Changing an antibody Fv against a HigA family antidote protein

The target is a HigA family addiction module antidote protein from Pararobbsia silviterrae, possibly a single domain of it: MANSEFIHPGVIVRQHCLERFNLSVTEAAAALGVSRQALTNLLGGKASISPEMALRLDKAFGGGAETWLQRQLLHDLAKARLRLNELNGVRMVTEQQSSLF

The starting binder is an antibody Fv: VH: EVQLVESGGGLVQPGGSLRLSCAASGYTVSNAIDHWVRQAPGKGLEWVGMIVPAFGVTRFNPNFKDRFTISADTSKNTAYLQMNSLRAEDTAVYYCATYLARSDYIDYWGQGTLVTVSS VL: DIQMTQSPSSLSASVGDRVTITCKSSQSLLYELFNKNALAWYQQKPGKAPKLLIYWASTLQSGVPSRFSGSGSGTDFTLTISSLQPEDFATYYCQQFKSRHLTFGQGTKVEIK

In silico complex, binder last:
Amino acid sequence: MANSEFIHPGVIVRQHCLERFNLSVTEAAAALGVSRQALTNLLGGKASISPEMALRLDKAFGGGAETWLQRQLLHDLAKARLRLNELNGVRMVTEQQSSLF
Amino acid sequence: EVQLVESGGGLVQPGGSLRLSCAASGYTVSNAIDHWVRQAPGKGLEWVGMIVPAFGVTRFNPNFKDRFTISADTSKNTAYLQMNSLRAEDTAVYYCATYLARSDYIDYWGQGTLVTVSS
Amino acid sequence: DIQMTQSPSSLSASVGDRVTITCKSSQSLLYELFNKNALAWYQQKPGKAPKLLIYWASTLQSGVPSRFSGSGSGTDFTLTISSLQPEDFATYYCQQFKSRHLTFGQGTKVEIK
Repeated sequence: MANSEFIHPGVIVRQHCLERFNLSVTEAAAALGVSRQALTNLLGGKASISPEMALRLDKAFGGGAETWLQRQLLHDLAKARLRLNELNGVRMVTEQQSSLF
Repeated sequence: EVQLVESGGGLVQPGGSLRLSCAASGYTVSNAIDHWVRQAPGKGLEWVGMIVPAFGVTRFNPNFKDRFTISADTSKNTAYLQMNSLRAEDTAVYYCATYLARSDYIDYWGQGTLVTVSS
Repeated sequence: DIQMTQSPSSLSASVGDRVTITCKSSQSLLYELFNKNALAWYQQKPGKAPKLLIYWASTLQSGVPSRFSGSGSGTDFTLTISSLQPEDFATYYCQQFKSRHLTFGQGTKVEIK
């Protein structure tokens, strides 16, 4: 089941960084070295975890920068798969002689 | 090597106060989350509360918040549990326990200090 | 708060027996960041502090004998001792660490006959 793949990374940031330490948005933003609005956008799903943000999250709160990016990747891919059912005209590019074995 | 040493336990009368100390070595208190956990004689483990010294944030089991406070002194690498208005049911061994920054589970426990509340 | 319920409260078993202790939580312990369950098992012998056996539901702590194992997910978890040894006489506690209000199961006392 792909339920965890639909969880917006902002929810996970709130759980691991704010709730875990009982921090306000203002306090967590200060720890990350970002503006309160930047963090609010991330927590609300209006912004993605960039590689720089992943490094900031890891340095301030742990979890691993690669892990943070993987959560963002899984979320983005899950959303894109929903849209792909609406996209037409995608064709596989191959020469019939290809073998997968 | 990480070590936690509790002290300050003893006999106290109902209504009294006591301050427990948890001296830490092998890590810096500001890099950890320190918990207090107690165990009444013959009973299970009960979480009392915690402090995150880096942010000055505390949380308590609601049963203790009004009577207990937790603090830390980073210059002494020590956490404290201040207990006021003590009752007989507060008789227990009190442990400090910690997990270091970036660890998410309790990995280290002190030896415990006994608090006895009786007249 | 996340409540933890262990069963049984106590048990008696012989050396060599397979022992199973269960722990149920009132809410899912799935920790989304790591896709792991935030549950630990502790062993406590009389007069001693608890000792960590297992964390993240199934990860064995360094130095803990391989006869100990943890399993389960979501709300249902199990500690298994595959072949009980005399030194395994103790009380065992599960503990959730998904929330900052840490909670413990009530404990399971294992007596060896």

Binder residues carry H: for the heavy chain or L: for the light, numbered sequentially along each chain, while target residues have no prefix. All structures here are models, so every effect on binding is a prediction rather than a measurement.

The site is mostly helical. The light chain's first loop, CDR-L1, covers Ile12, His16, Gly63, Thr67 and Trp68. CDR-H1 and CDR-H2 meet the stretch from Phe21 to Leu23, CDR-H3 forms salt bridges with Arg20 and Asp58, and CDR-L3 also reaches Arg20. The starting design is the first running best.

Mutant 1. The sequence containing H:Arg59→Gln + L:Leu33→Tyr is predicted to bind far more loosely. H:Arg59 lies against Asn22, and L:Leu33 nestles among Ile12, His16, Thr67 and Trp68. The mutant has no reliable pose. Tyrosine may fit that largely nonpolar pocket poorly, though either change could be responsible.

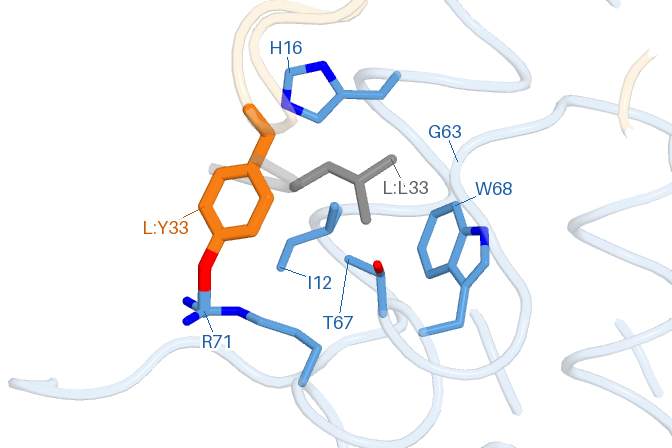
L:Leu33→Tyr near Ile12, His16, Thr67 and Trp68, with the old side chain gray, the new one orange and target residues blue. Only one of the repeated predictions is pictured each time, with dashes for its possible hydrogen bonds; the text counts only contacts that most of the models share.

Mutant 2. Against the target, H:Phe55→Leu + L:Tyr31→Ala makes for an essentially unchanged binder in the model. Position H:55 trades Leu23 for Ala31, and alanine gives up the tyrosine's hydrogen bond and packing with His16. H:Val52 and H:Val57 also lose contacts. Perhaps in compensation, H:Arg59 gains a salt bridge to Glu27 and a hydrogen bond to the Asn22 backbone.

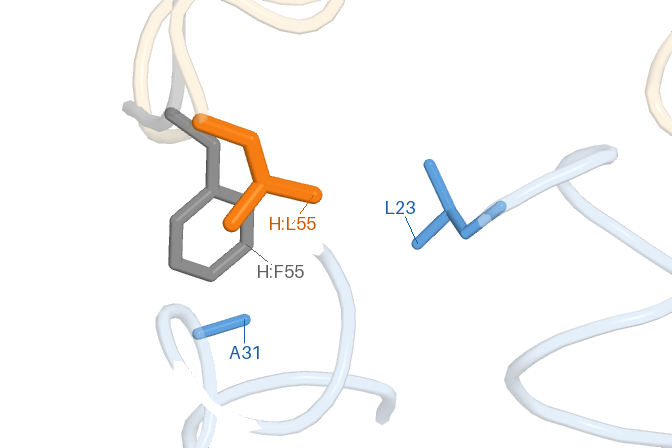
H:Phe55→Leu near Leu23 and Ala31, with the old binder overlaid on the new pose.

Mutant 3. The H:Val57→Ala + L:Tyr31→Asn substitutions reduce predicted affinity. They shorten side chains that rest on Asn22 and His16, respectively, and no trustworthy pose emerges. Mutant 2 manages without the tyrosine, so losing that ring is probably not the whole explanation.

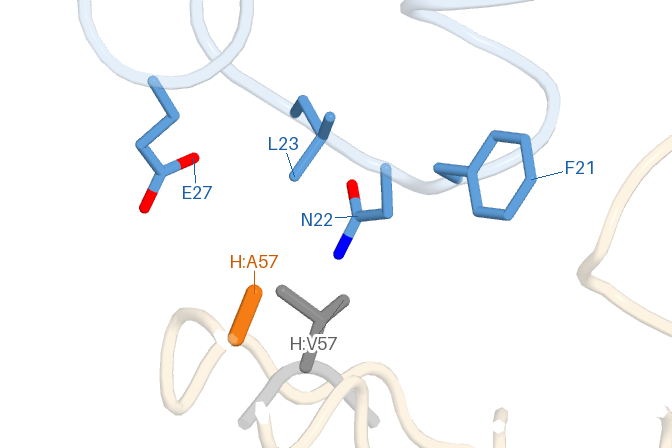
H:Val57→Ala near Phe21, Asn22 and Leu23.

Mutant 4. The H:Asp104→Ala + L:Phe34→Asn variant should bind much less tightly than the running best. It removes both the charge that pairs with Arg20 and the ring that covers His16 and Gly63. With no settled pose, the two losses cannot be weighed separately.

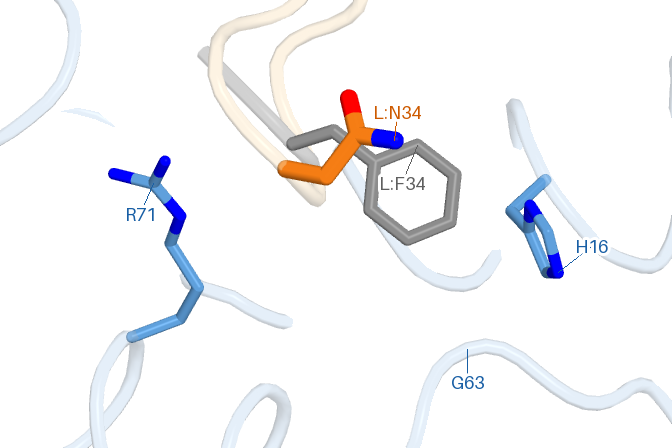
L:Phe34→Asn near His16, Gly63 and Arg71.

Mutant 5. The sequence containing H:Val52→Ala + H:Phe55→Trp is expected to bind more loosely. These CDR-H2 residues originally press on Phe21 and Leu23. The new pose is uncertain, but shrinking one while enlarging the other may spoil the fit to this hydrophobic patch.

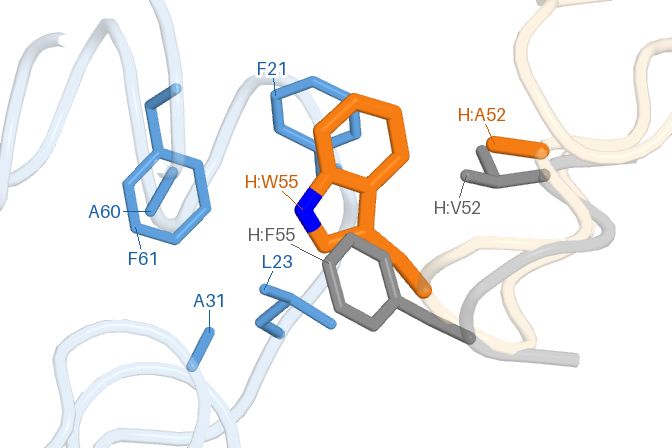
H:Val52→Ala + H:Phe55→Trp near Phe21 and Leu23, overlaid on the earlier pose.

Mutant 6. H:Thr58→Asn + L:Leu33→Gly makes for a far worse predicted binder, with no dependable pose. H:Thr58 only grazes Asn22, so the likelier cause is glycine, which would empty the pocket by Ile12 and Trp68 and make the loop more flexible.

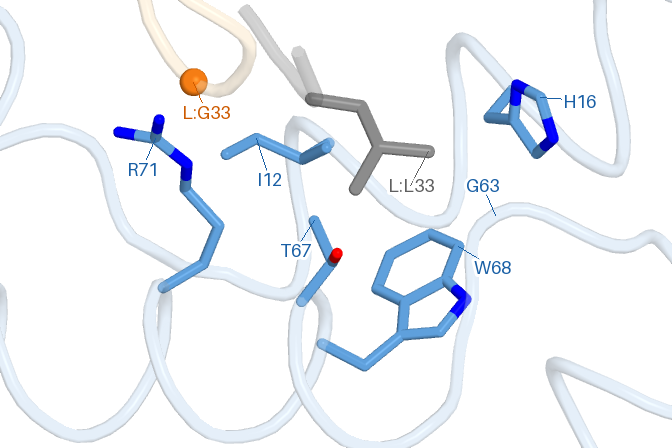
L:Leu33→Gly near Ile12, His16 and Trp68, overlaid on the earlier pose.

Mutant 7. The L:Leu33→Arg + L:Arg100→Glu substitutions sharply reduce computed affinity. L:Arg100, in CDR-L3, hydrogen-bonds to the Arg20 backbone despite sitting near a like charge. Glutamate could relieve that repulsion, but arginine at L:33 would bring a charge into a greasy pocket. The model finds no convincing pose.

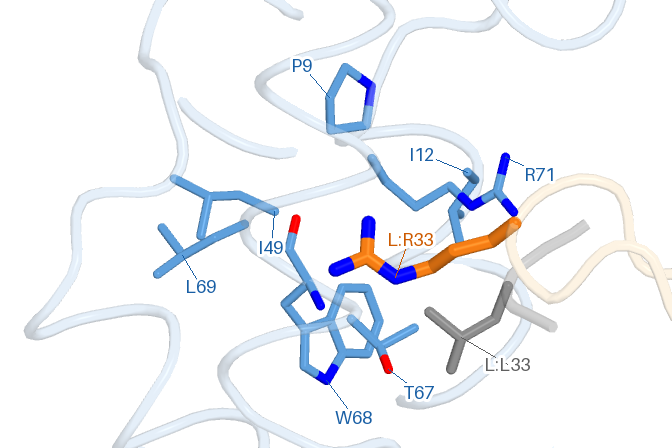
L:Leu33→Arg near Ile12, Trp68 and Arg71, overlaid on the earlier pose.

Mutant 8. The H:Val52→Tyr + H:Ser103→Leu variant should bind about as well as the running best. Tyrosine keeps valine's contact with Phe21, and H:103 stays at the fringe near Arg20. H:Arg102 exchanges its Asp58 salt bridge for packing on Phe21 and Phe61, while L:Phe34 leaves His16. Gains and losses appear to cancel.

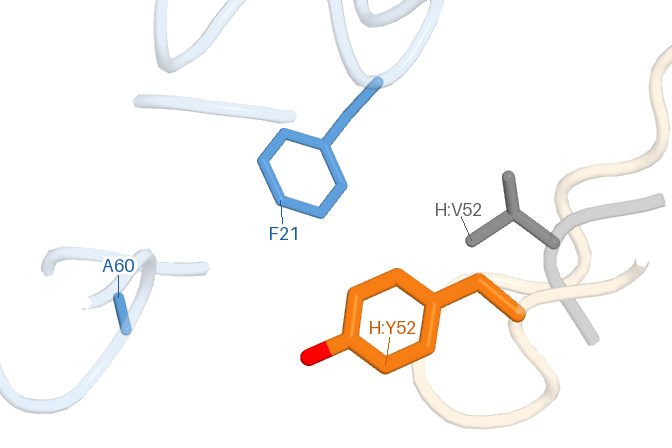
H:Val52→Tyr near Phe21 and Ala60.

Mutant 9. The sequence containing H:Asp104→Asn + L:Tyr31→Lys is predicted to bind far more loosely. The Arg20 salt bridge is no longer possible, and a positive side chain replaces the ring on His16. Extra positive charge near Arg20 may be unwelcome, but there is no reliable pose to check.

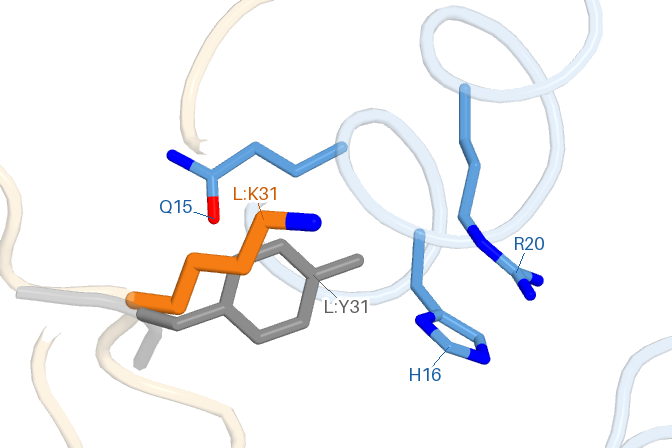
L:Tyr31→Lys near Gln15, His16 and Arg20, overlaid on the earlier pose.

Mutant 10. H:Phe55→Leu + L:Tyr31→Thr leaves predicted binding about the same. As in mutant 2, H:55 moves from Leu23 to Ala31, L:31 lets go of His16, and H:Arg59 reaches Glu27 and the Asn22 backbone. The tyrosine seems dispensable, at least alongside H:Leu55.

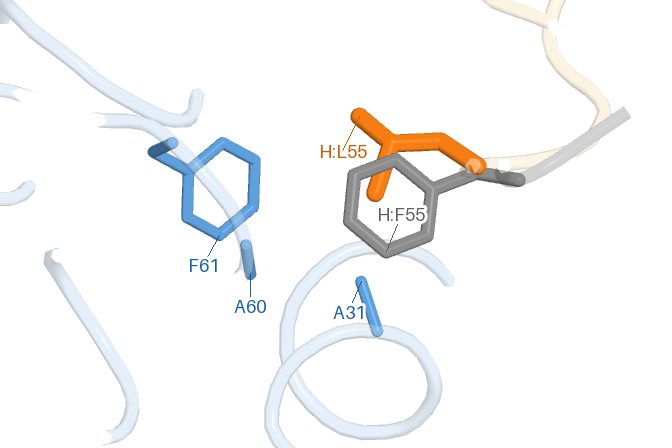
H:Phe55→Leu near Ala31, Ala60 and Phe61, with the old binder overlaid on the new pose.

Mutant 11. The H:Ala101→Ile + H:Asp104→Pro substitutions enhance predicted affinity. In CDR-H3, alanine makes no lasting contact, whereas isoleucine reaches Phe21 and Phe61. Proline gives up the salt bridge and merely brushes Arg20. Burying aromatic surface, perhaps with a stiffer loop, plausibly outweighs that loss. Both changes enter the running best.

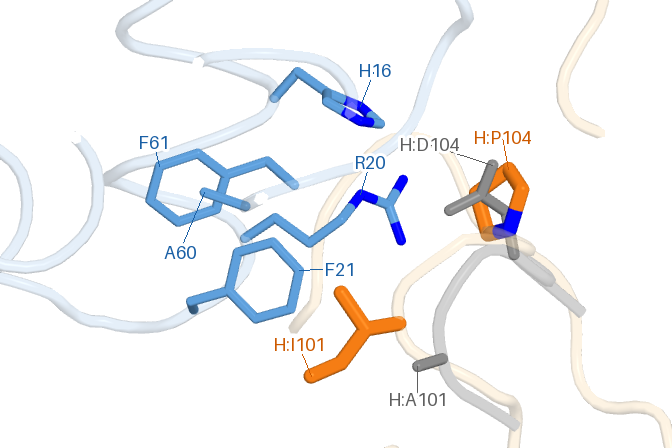
H:Ala101→Ile + H:Asp104→Pro near Arg20, Phe21 and Phe61.

Mutant 12. The H:Val52→Leu + L:Arg100→Pro variant should bind about as well as the new running best. Leucine stays on Phe21. L:Arg100, which now hydrogen-bonds to the Glu19 backbone, becomes a proline resting on Arg20. Meanwhile H:Ile101 loses Phe61 and H:Val57 loses Asn22, possibly offsetting any benefit. Neither change is kept.

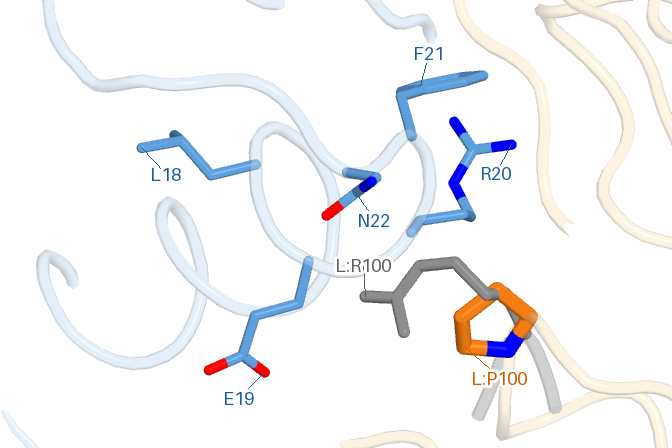
L:Arg100→Pro near Glu19, Arg20 and Phe21.

Mutant 13. The sequence containing H:Arg102→Met + L:Leu33→Tyr is expected to bind far more loosely, and its pose is unresolved. Methionine cannot reproduce arginine's side-chain hydrogen bonding to the Asp58 backbone. Tyrosine again displaces the pocket leucine, and sharing this change with mutant 1 makes it the main suspect.

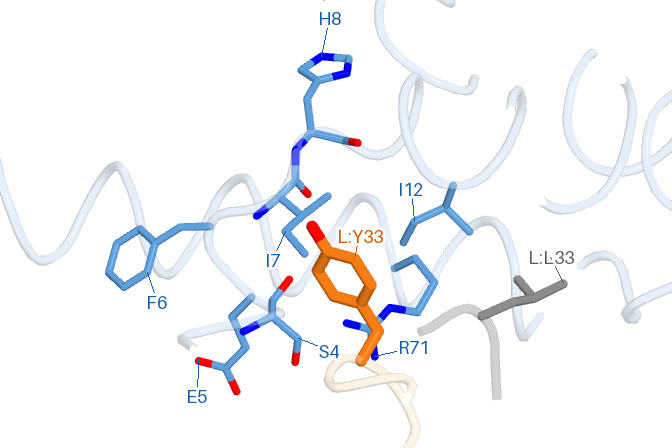
L:Leu33→Tyr near Ile7, Ile12 and Arg71, overlaid on the earlier pose.

Mutant 14. H:Met50→Leu + L:Phe97→Trp makes for a worse binder in the model. Methionine's faint contact with Arg20 disappears, and neither ring at L:97 holds on to the target. These contacts do not explain the decline, which may come from packing within the antibody.

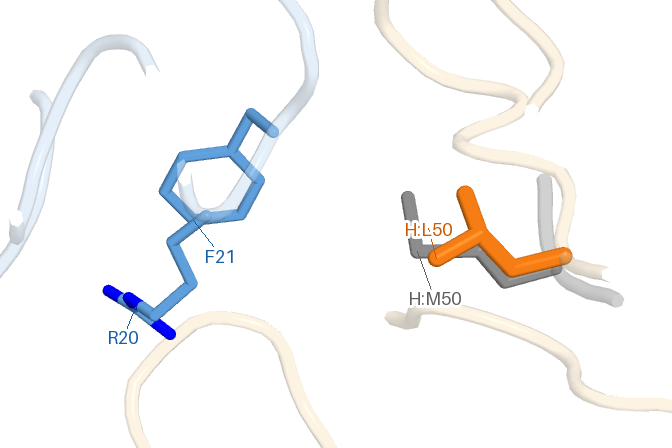
H:Met50→Leu near Arg20 and Phe21.

Mutant 15. The L:Glu32→Ser + L:Leu33→Ile substitutions greatly reduce predicted affinity, leaving no credible pose. Serine is much shorter than the glutamate lying along Ile7 and Ile12. Isoleucine is as hydrophobic as leucine but branches nearer the backbone, so the pocket may be selective for shape.

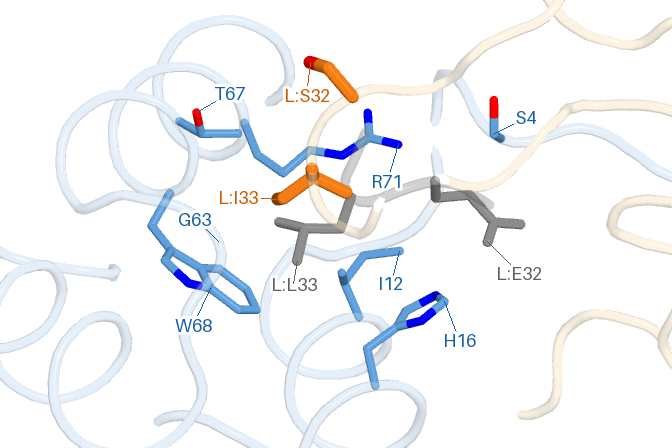
L:Glu32→Ser + L:Leu33→Ile near Ile12, His16 and Trp68.

Mutant 16. The L:Arg100→Pro + L:His101→Gln variant should bind more tightly than the running best. Proline settles on Arg20, and H:Arg59 takes over the hydrogen bond to the Glu19 backbone. L:101 makes no steady contact before or after. Removing a positive charge near Arg20 may help, but proline brings no net gain in mutant 12, so the credit stays with the pair. Both are carried forward.

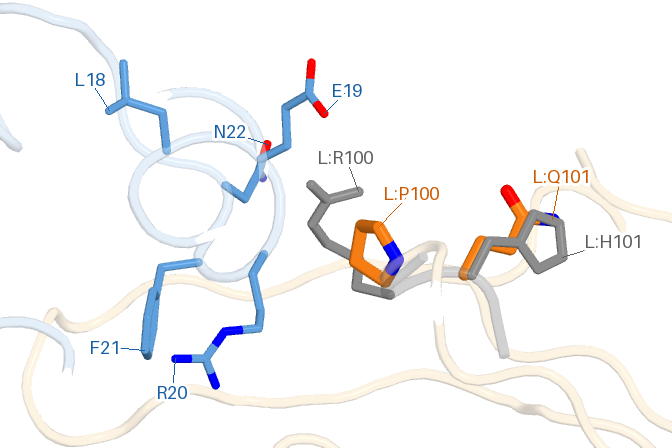
L:Arg100→Pro + L:His101→Gln near Glu19, Arg20 and Asn22.

Mutant 17. The sequence containing H:Ile33→Ala + H:Val57→Ala is predicted to bind more tightly. Isoleucine's packing on Phe21 and valine's on Leu23 both fade to light touches, and L:Phe34 loses a contact with Thr67. The contacts do not account for the gain, though smaller side chains might ease crowding. Both changes are kept, although H:Ala57 fares poorly with a different partner in mutant 3.

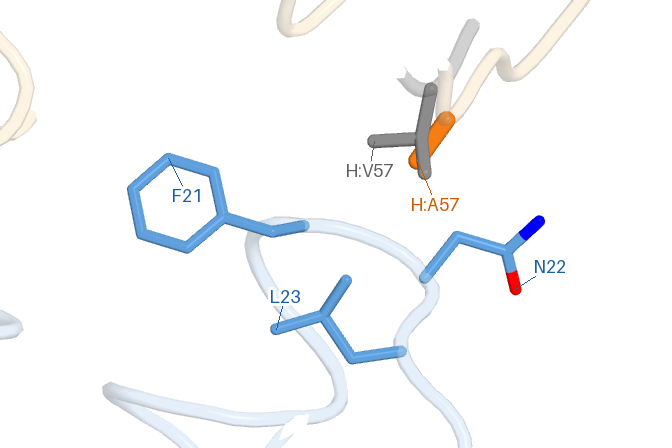
H:Val57→Ala near Phe21, Asn22 and Leu23.

The overall best combines the changes from mutants 11, 16 and 17. It has a confidently modeled interface and is predicted to bind far better than the starting design: VH: EVQLVESGGGLVQPGGSLRLSCAASGYTVSNAADHWVRQAPGKGLEWVGMIVPAFGATRFNPNFKDRFTISADTSKNTAYLQMNSLRAEDTAVYYCATYLIRSPYIDYWGQGTLVTVSS VL: DIQMTQSPSSLSASVGDRVTITCKSSQSLLYELFNKNALAWYQQKPGKAPKLLIYWASTLQSGVPSRFSGSGSGTDFTLTISSLQPEDFATYYCQQFKSPQLTFGQGTKVEIK

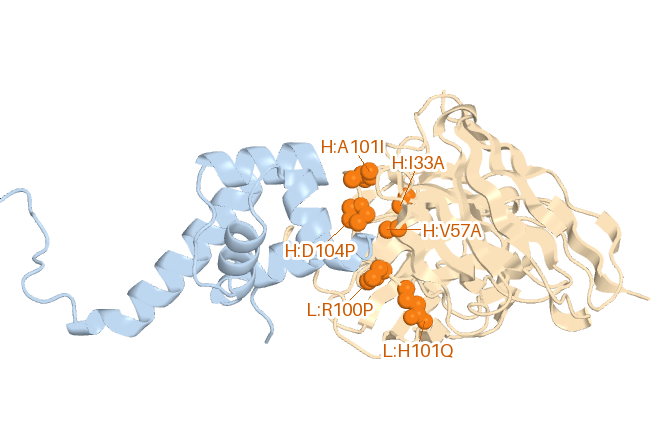
The final complex, with the target pale blue, the binder pale orange and side chains that differ from the start as orange spheres.

For this target, the predictions favor two hydrophobic anchors. One is leucine at L:33, among Ile12, His16, Thr67 and Trp68, flanked by L:Glu32 and L:Phe34. Every mutant replacing it is predicted to bind far worse, although each carries a second change. The other surrounds Phe21, with H:Ile101, H:Met50 and H:Val52 against the ring and H:Phe55 nearby on Leu23 and Ala31. Valine, leucine and tyrosine all appear acceptable at H:52, and the best design has small alanines at H:33 and H:57.

Around these anchors, the favored design keeps arginines at H:59, for the Glu19 backbone, and at H:102, for Asp58 and the Lys59 backbone. Near Arg20 it has uncharged prolines at H:104 and L:100, the latter paired with L:Gln101, so a salt bridge there looks optional. L:Tyr31 hydrogen-bonds to His16 but can give way to alanine or threonine alongside H:Leu55. The models argue chiefly against reshaping or charging L:33 and, more tentatively, against trimming its neighbors, placing lysine or asparagine at L:31, or pairing H:Leu50 with L:Trp97.